# A minibinder against a PTS EIIA type-4 domain

The target is a PTS EIIA type-4 domain-containing protein from Lactobacillales.

Target sequence: MKIVVTGHGEFAAGIKSTVELLLGPIEEIKYVNFTAGTTESELDSKFKAILADGGKTVFFCDLFGGTPFKRSVVVSDGNSNAAVVAGCNIGALIEVGIQLKTYPSSAADMAAQLIELSKAGTRSFVKQDITLQPDDDFSDGI

Starting binder sequence: HETEAERQRRIRILARYLTKLVRNYVQLEGAIREQEDPGKAEEILAGLRPRLHAIYRLIANAASAKLDEAAARIAELHRDLMALMRKYGVI

The two are predicted to dock like this:
Amino acid sequence: MKIVVTGHGEFAAGIKSTVELLLGPIEEIKYVNFTAGTTESELDSKFKAILADGGKTVFFCDLFGGTPFKRSVVVSDGNSNAAVVAGCNIGALIEVGIQLKTYPSSAADMAAQLIELSKAGTRSFVKQDITLQPDDDFSDGI
Amino acid sequence: HETEAERQRRIRILARYLTKLVRNYVQLEGAIREQEDPGKAEEILAGLRPRLHAIYRLIANAASAKLDEAAARIAELHRDLMALMRKYGVI
Repeated sequence: MKIVVTGHGEFAAGIKSTVELLLGPIEEIKYVNFTAGTTESELDSKFKAILADGGKTVFFCDLFGGTPFKRSVVVSDGNSNAAVVAGCNIGALIEVGIQLKTYPSSAADMAAQLIELSKAGTRSFVKQDITLQPDDDFSDGI
Repeated sequence: HETEAERQRRIRILARYLTKLVRNYVQLEGAIREQEDPGKAEEILAGLRPRLHAIYRLIANAASAKLDEAAARIAELHRDLMALMRKYGVI
């Protein structure tokens, strides 16, 4: 299973920097920037090259309806092994990214998981959200 | 003999645990950088990051013996992170 992180400017490079700082390189995560100098044709070529092995792939785009999102949808059209998600969230990417080499489910299942984790990971500060005690039983709920 | 289903369940559990360790590291980093000079802060944090990286590589290998080692390293790093978080007043 692969994830393609793609977005405007240096979005993908910034996400790559964070992932590699915290976990080191994750081979299954590909990073594609869309900068002012990037053409749609160049973007399409990079996406097609990543899809060429026929492996399960999820596009995780910065913004809904932007060029990276639209080209991801066009390039993956008719491919049941591909899915597209917008609203890339770093917490969701990390949790799913750890599992990519052995991920057992479909691209559609991973897309749904990324959406739910992104929603859960975007939180405002409240005093009760601060973990002030160790949790060593490995349950959910830090 | 571990089944494929049991092994996949272990991978999901270990991935959640590693994600929690990453979150703990991030909170600890914020506290250390507030309380220590930049050189000492980086010394402490640079000692922790390779341990996170090593656990990821074990989970990604996915062999049962590598998953056993990942679980042991998670427990060790968890203890060390908790001790540091207490030292820096995070908990």

All structures and binding effects here are computed predictions, not measurements.

## The second helix and the target's Phe138 loop

In the starting binder, Arg49 on the second helix rests against target Leu21, and Ala60 grazes target Lys101. Is this binder improved by R49E + A60S?

It appears not; predicted binding is far worse, and the starting design stays. Glu49 hardly reaches Leu21, while Ser60 still only grazes Lys101. Binder Gln8 loses its hydrogen bond to target Thr102, and binder Ile59 leaves target Ile98. Shortening residue 49 and reversing its charge may be responsible, but the two mutations cannot be separated here.

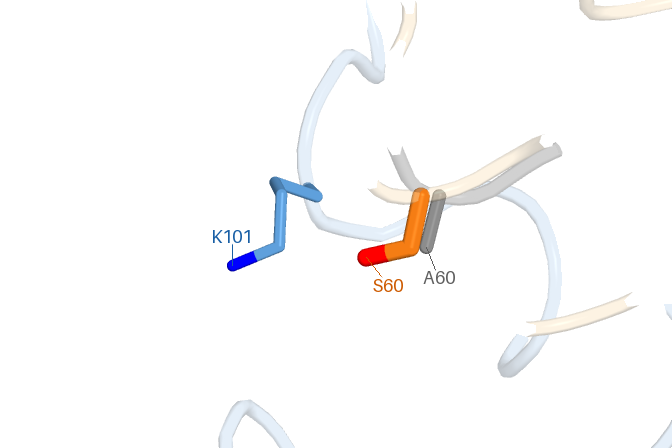
A60S is shown beside target Lys101, with the old side chain gray, the new one orange and the target blue. Throughout, dashed lines are the polar contacts of just the one model drawn; the discussion ignores those that don't recur across predictions.

Tyr17, on the binder's first helix, lies against target Phe138 and hydrogen-bonds to its backbone. Does Y17A damage the interface?

No, predicted binding holds, though the mutation is not kept. Ala17 makes no lasting contact with the target, which suggests that the tyrosine's ring and hydrogen bond contribute little overall.

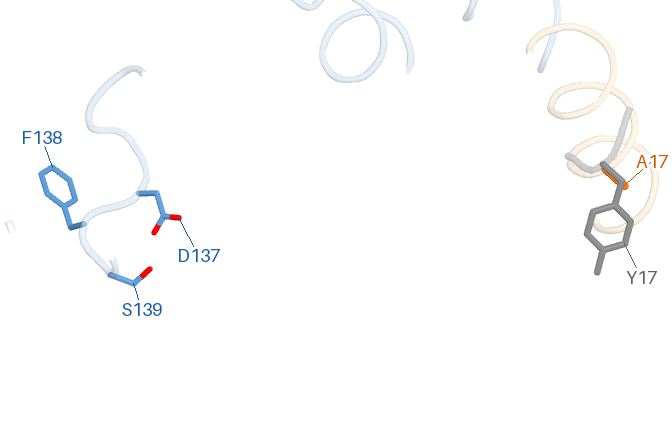
Y17A is shown with target Asp137, Phe138 and Ser139.

The candidate Y17Q + V22A replaces the same tyrosine along with binder Val22, which touches target Leu22 from the first helix. What verdict describes the predicted consequence for binding?

Improvement. This becomes the best design so far. Gln17 touches Phe138 without the backbone hydrogen bond, Ala22 has no consistent contact, and binder Arg16 now meets target Glu95. Smaller side chains may let the helix settle more comfortably, although neither mutation can take the credit alone.

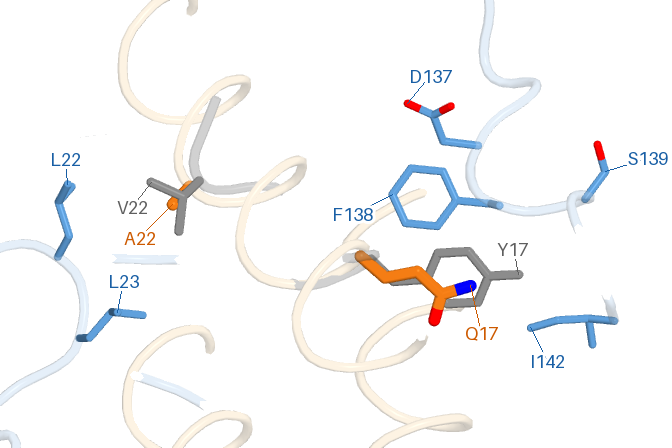
Y17Q + V22A is shown with target residues including Leu22, Leu23, Asp137 and Phe138.

Binder Gln17 now touches target Phe138, while Asn24 on the same helix has no regular partner on the target. Is it true that Q17A + N24Y would leave binding unaffected?

Yes, it is predicted to be essentially unaffected, and the pair is set aside. Ala17 still reaches Phe138, Tyr24 only brushes target Pro134 and Phe138, and binder Ile91 picks up target Leu132. These peripheral contacts seem to offer no net gain.

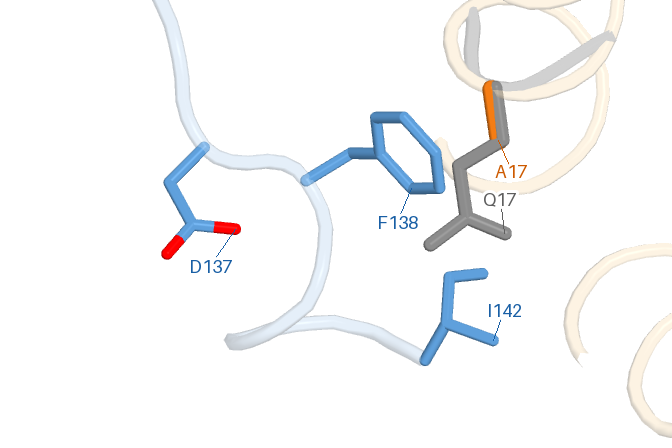
Q17A is shown with target Asp137, Phe138 and Ile142.

Q17V + I91Y again replaces the glutamine beside target Phe138, together with the binder's terminal Ile91, which has no stable target contact. Does this candidate retain, exceed or fall short of the binding of the best design so far?

It retains it in the prediction, and is not carried forward. Val17 touches target Phe138 and Ile142, while Tyr91 finds no steady partner. Position 17 appears tolerant, since candidates with glutamine, alanine and valine fare alike.

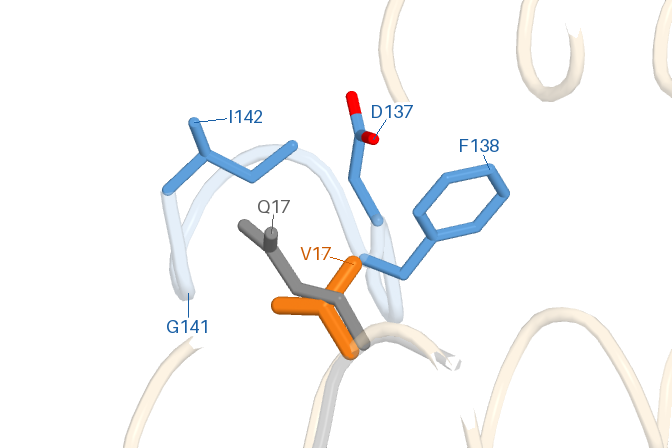
Q17V is shown with target Asp137, Phe138, Gly141 and Ile142.

## The target's helices and the rim at Thr102

Arg23, on the binder's first helix, makes only glancing contact with target Gly91. Would R23F help or hurt the interaction?

It is predicted to help, and R23F joins the best design so far. Phe23 lies against Gly91. Glycine has no side chain, so it plausibly leaves a flat patch of helix that an aromatic ring covers better than a flexible, charged arginine. Polar contacts also appear: binder Gln17 and His53 hydrogen-bond to the backbones of target Asp137 and Gly24, respectively, and binder Lys20 forms a salt bridge with target Asp135.

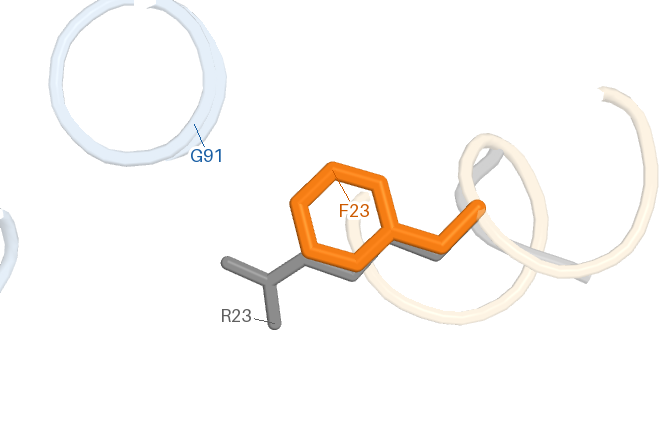
R23F is shown with target Gly91.

Ala62 sits in a binder loop, just brushing target Thr102. Is the binder improved by A62G?

It appears not; predicted binding is about the same, and the best design so far stands. Gly62 also only brushes Thr102. Binder Ile11 gains a contact with that threonine, without evident benefit, and the alanine's methyl group seems dispensable.

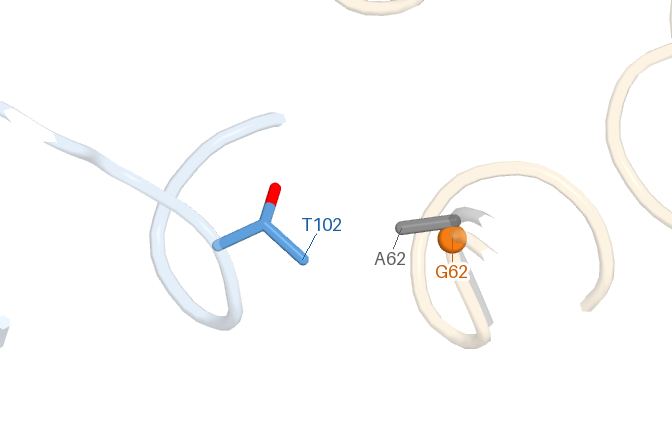
A62G is shown with target Thr102.

Binder Thr19 on the first helix sits against target Ile94 and Glu95, and His78 on the third helix meets target Phe138. Does T19N + H78F damage the interface?

Yes, predicted binding suffers badly, and both mutations are dropped. Phe78 keeps the Phe138 contact, but Asn19 touches only Glu95, and binder Phe23 comes away from target Gly91. Asparagine lacks threonine's methyl group and may be a poor neighbour for the nonpolar Ile94, though H78F could share the blame.

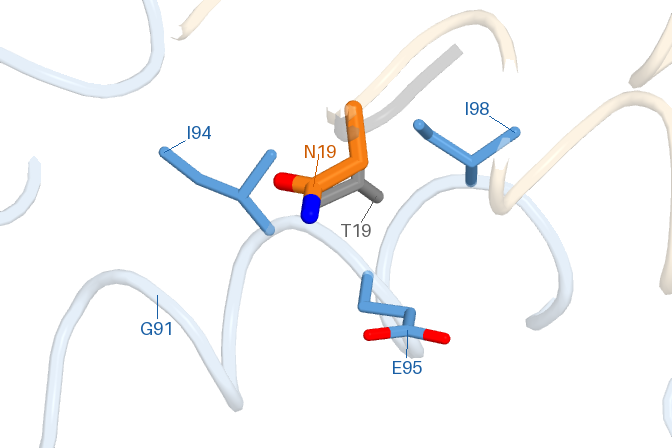
T19N is shown with target Gly91, Ile94, Glu95 and Ile98.

Val26 on the binder's first helix touches target Leu22, and its loop residue Ala62 grazes target Thr102. What is the expected effect of V26L + A62G on binding?

Improvement. Both mutations enter the best design so far. Leu26 keeps the contact with Leu22, binder Ala22 now joins it, and binder Ile11 again meets Thr102, which Gly62 only skims. Because A62G alone makes little difference, V26L probably supplies the gain, perhaps because the longer side chain fits more snugly against the target leucine.

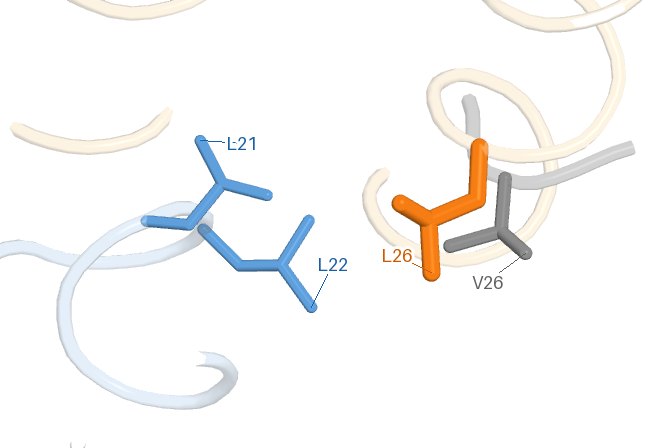
V26L is shown with target Leu21 and Leu22.

Early in the first helix, binder Gln8 hydrogen-bonds to the backbone of target Thr102 and touches Pro104. Binder Gly62 lies at the edge of Thr102. Is it true that Q8W + G62Y would leave binding unaffected?

No, binding is predicted to drop, so the pair is not kept. Trp8 contacts target Gln99, Tyr103 and Pro104, and Tyr62 leans on Thr102. However, the backbone hydrogen bond is gone, as is binder Ile11's contact with Thr102. Added aromatic surface apparently does not make up for the fit of the smaller residues.

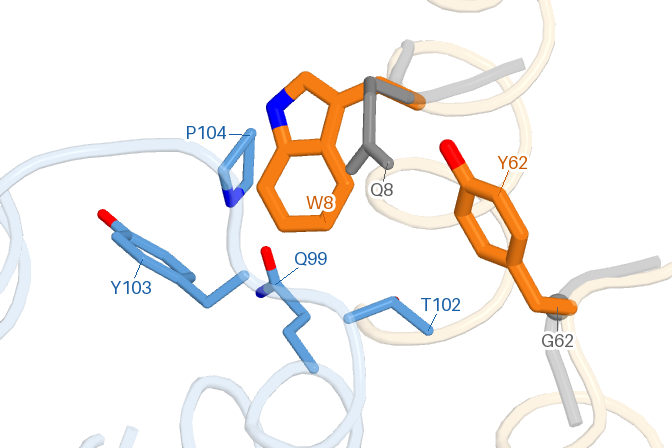
Q8W + G62Y is shown with target Gln99, Thr102, Tyr103 and Pro104.

Ala15, on the binder's first helix, nestles against target Ile98 and Gln99. Does the A15I candidate retain, exceed or fall short of the binding of the best design so far?

It falls far short in the prediction and is discarded. Ile15 touches both residues and target Glu95 as well, but binder Gln8 loses its hold on target Thr102 and Pro104, and binder Ile11 also leaves Thr102. The branched side chain probably acts as a wedge where the helices approach closely, lifting the early part of the binder helix away.

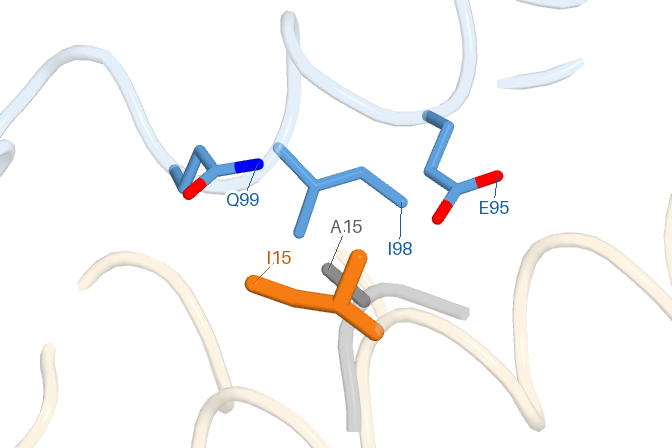
A15I is shown with target Glu95, Ile98 and Gln99.

Binder Phe23 covers target Gly91. Would F23Y, which adds a hydroxyl to the ring, help or hurt the interaction?

Neither, really: computed binding is similar, and Phe23 stays. Tyr23 touches Gly91 only lightly, while binder Ile11 gains target Gln99. Either ring seems acceptable. Since arginine also touches Gly91 lightly, that contact alone does not explain the apparent preference for an aromatic residue.

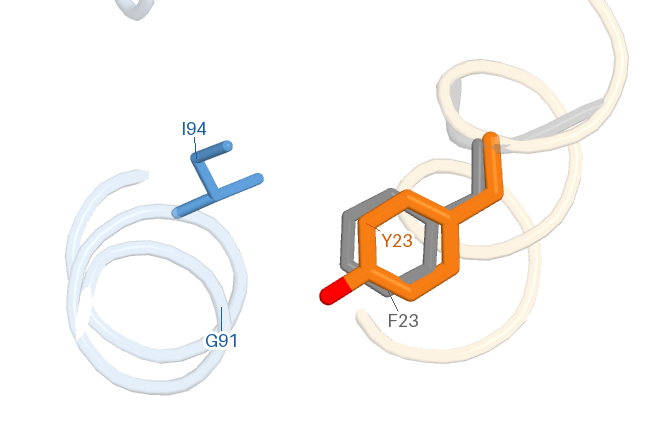
F23Y is shown with target Gly91 and Ile94.

## Around target Leu22, Leu23 and Phe138

Binder Leu18 on the first helix bridges target Leu23 and Ile98, while Leu52 on the second helix just reaches target Leu22. Is the binder improved by L18S + L52F?

It appears not; modelled binding worsens sharply, and the candidate is rejected. Ser18 keeps only a faint contact with Ile98, and Phe52 engages Leu22 no better than leucine does. Binder Gln17 loses its hydrogen bond to target Asp137, and binder Lys20 parts from target Phe138. A small polar serine probably leaves a hydrophobic gap unfilled, although the bulkier Phe52 may also contribute.

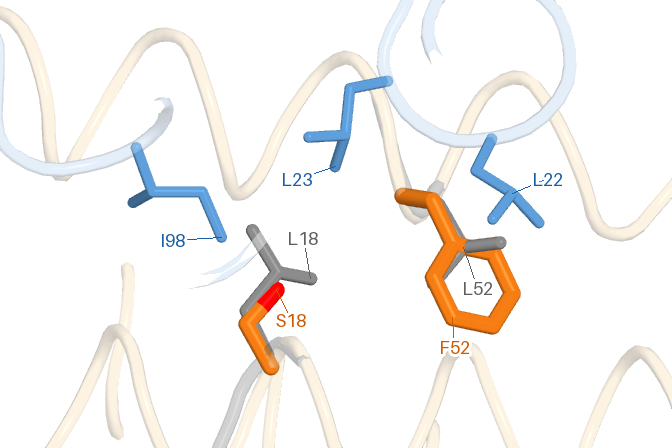
L18S + L52F is shown with target Leu22, Leu23 and Ile98.

The binder's Leu21 lies within its first helix, against target Phe138. Does L21P damage the interface?

Yes, binding is expected to suffer, so the leucine stays. Pro21 makes no sustained target contact. Binder Gln17 loses target Asp137 and Phe138, and binder Thr19 loses target Ile94, although binder Arg12 gains target Gln99. Proline cannot donate a helical backbone hydrogen bond, so it may distort the helix as well as removing a nonpolar contact.

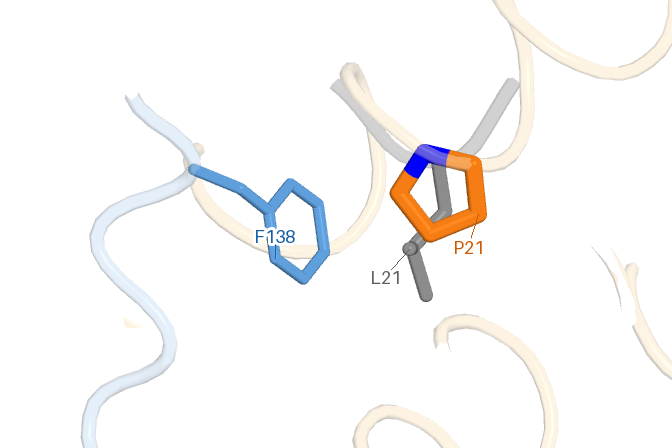
L21P is shown with target Phe138.

The neighbouring binder residue, Lys20, also rests on target Phe138. What verdict describes the predicted effect of K20H on binding?

None. Lys20 is retained. His20 touches and hydrogen-bonds to target Asp137, while binder Gln17 loses its bond to that residue's backbone. The contacts gained and lost may roughly cancel.

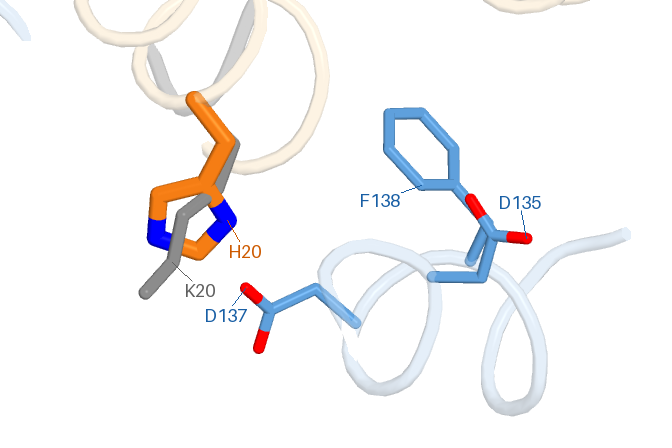
K20H is shown with target Asp135, Asp137 and Phe138.

Binder Ala22 touches target Leu22, and Asn61 on the second helix grazes target Thr102. Is it true that A22V + N61E would leave binding unaffected?

No, predicted binding drops, and neither mutation is kept. Val22 still meets Leu22, but binder Leu26 no longer does, and Glu61 has no steady partner. The binder also loses Gln17's hydrogen bond to target Asp137 and Thr19's contact with target Ile94, while its Ile91 gains target Pro134. Valine may crowd this patch, which would agree with the result for Y17Q + V22A, but position 22 is never changed alone.

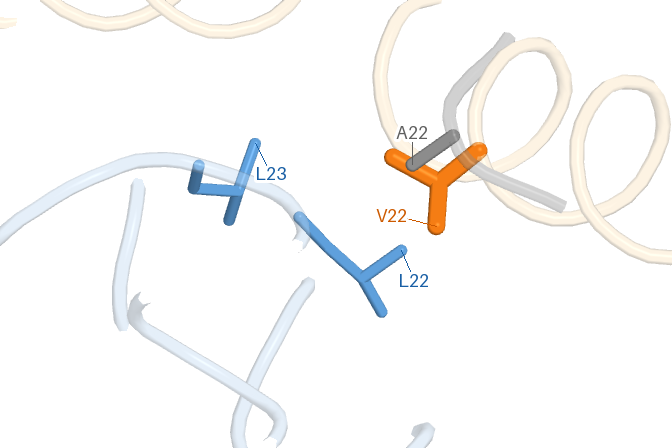
A22V is shown with target Leu22 and Leu23.

## The whole interface

The best design overall carries Y17Q + V22A + R23F + V26L + A62G. It is predicted to bind far better than the starting design, and its interface is modelled with confidence.

Final binder sequence: HETEAERQRRIRILARQLTKLAFNYLQLEGAIREQEDPGKAEEILAGLRPRLHAIYRLIANGASAKLDEAAARIAELHRDLMALMRKYGVI

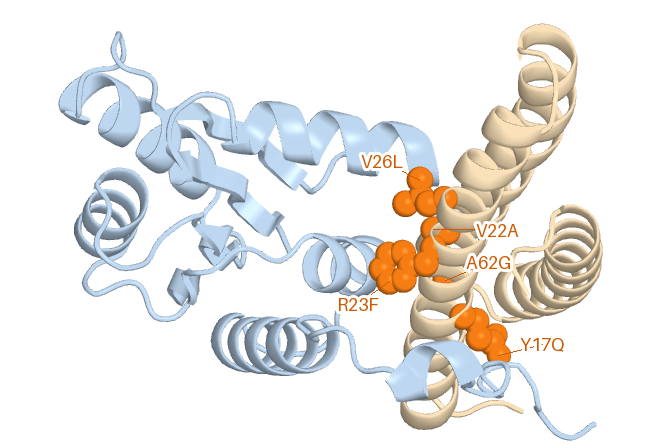
The final complex is shown with the target pale blue, the binder pale orange and the side chains that differ from the start as orange spheres.

The predictions favor a binder whose first helix lays a closely fitted, mostly nonpolar face against the target's helices. Binder Leu18 spans target Leu23 and Ile98, and binder Thr19 meets target Ile94 and Glu95. An aromatic ring at position 23 suits the surface near target Gly91, and leucine at 26 suits target Leu22. Between these, a small alanine is favored at 15, and probably at 22.

Other binder residues surround this face. His53 hydrogen-bonds to the target backbone at Leu21 and Gly24, Tyr56 and Ile59 flank target Ile98, and Arg16 forms salt bridges with target Glu95 and Asp137, though none of these four is varied. Gln8 holds the target backbone at Thr102, and the binder's Leu21 joins Ile74 and His78 around target Phe138. Binder positions 17 and 20 appear more forgiving.

The predictions argue against bulk at position 15 and proline at 21. Less certainly, because the evidence comes from paired mutations, they disfavor serine at 18, asparagine at 19, glutamate at 49 and large aromatics at 8 and 62. Overall, they favor side chains that fit the available space and keep the whole first helix seated on the target.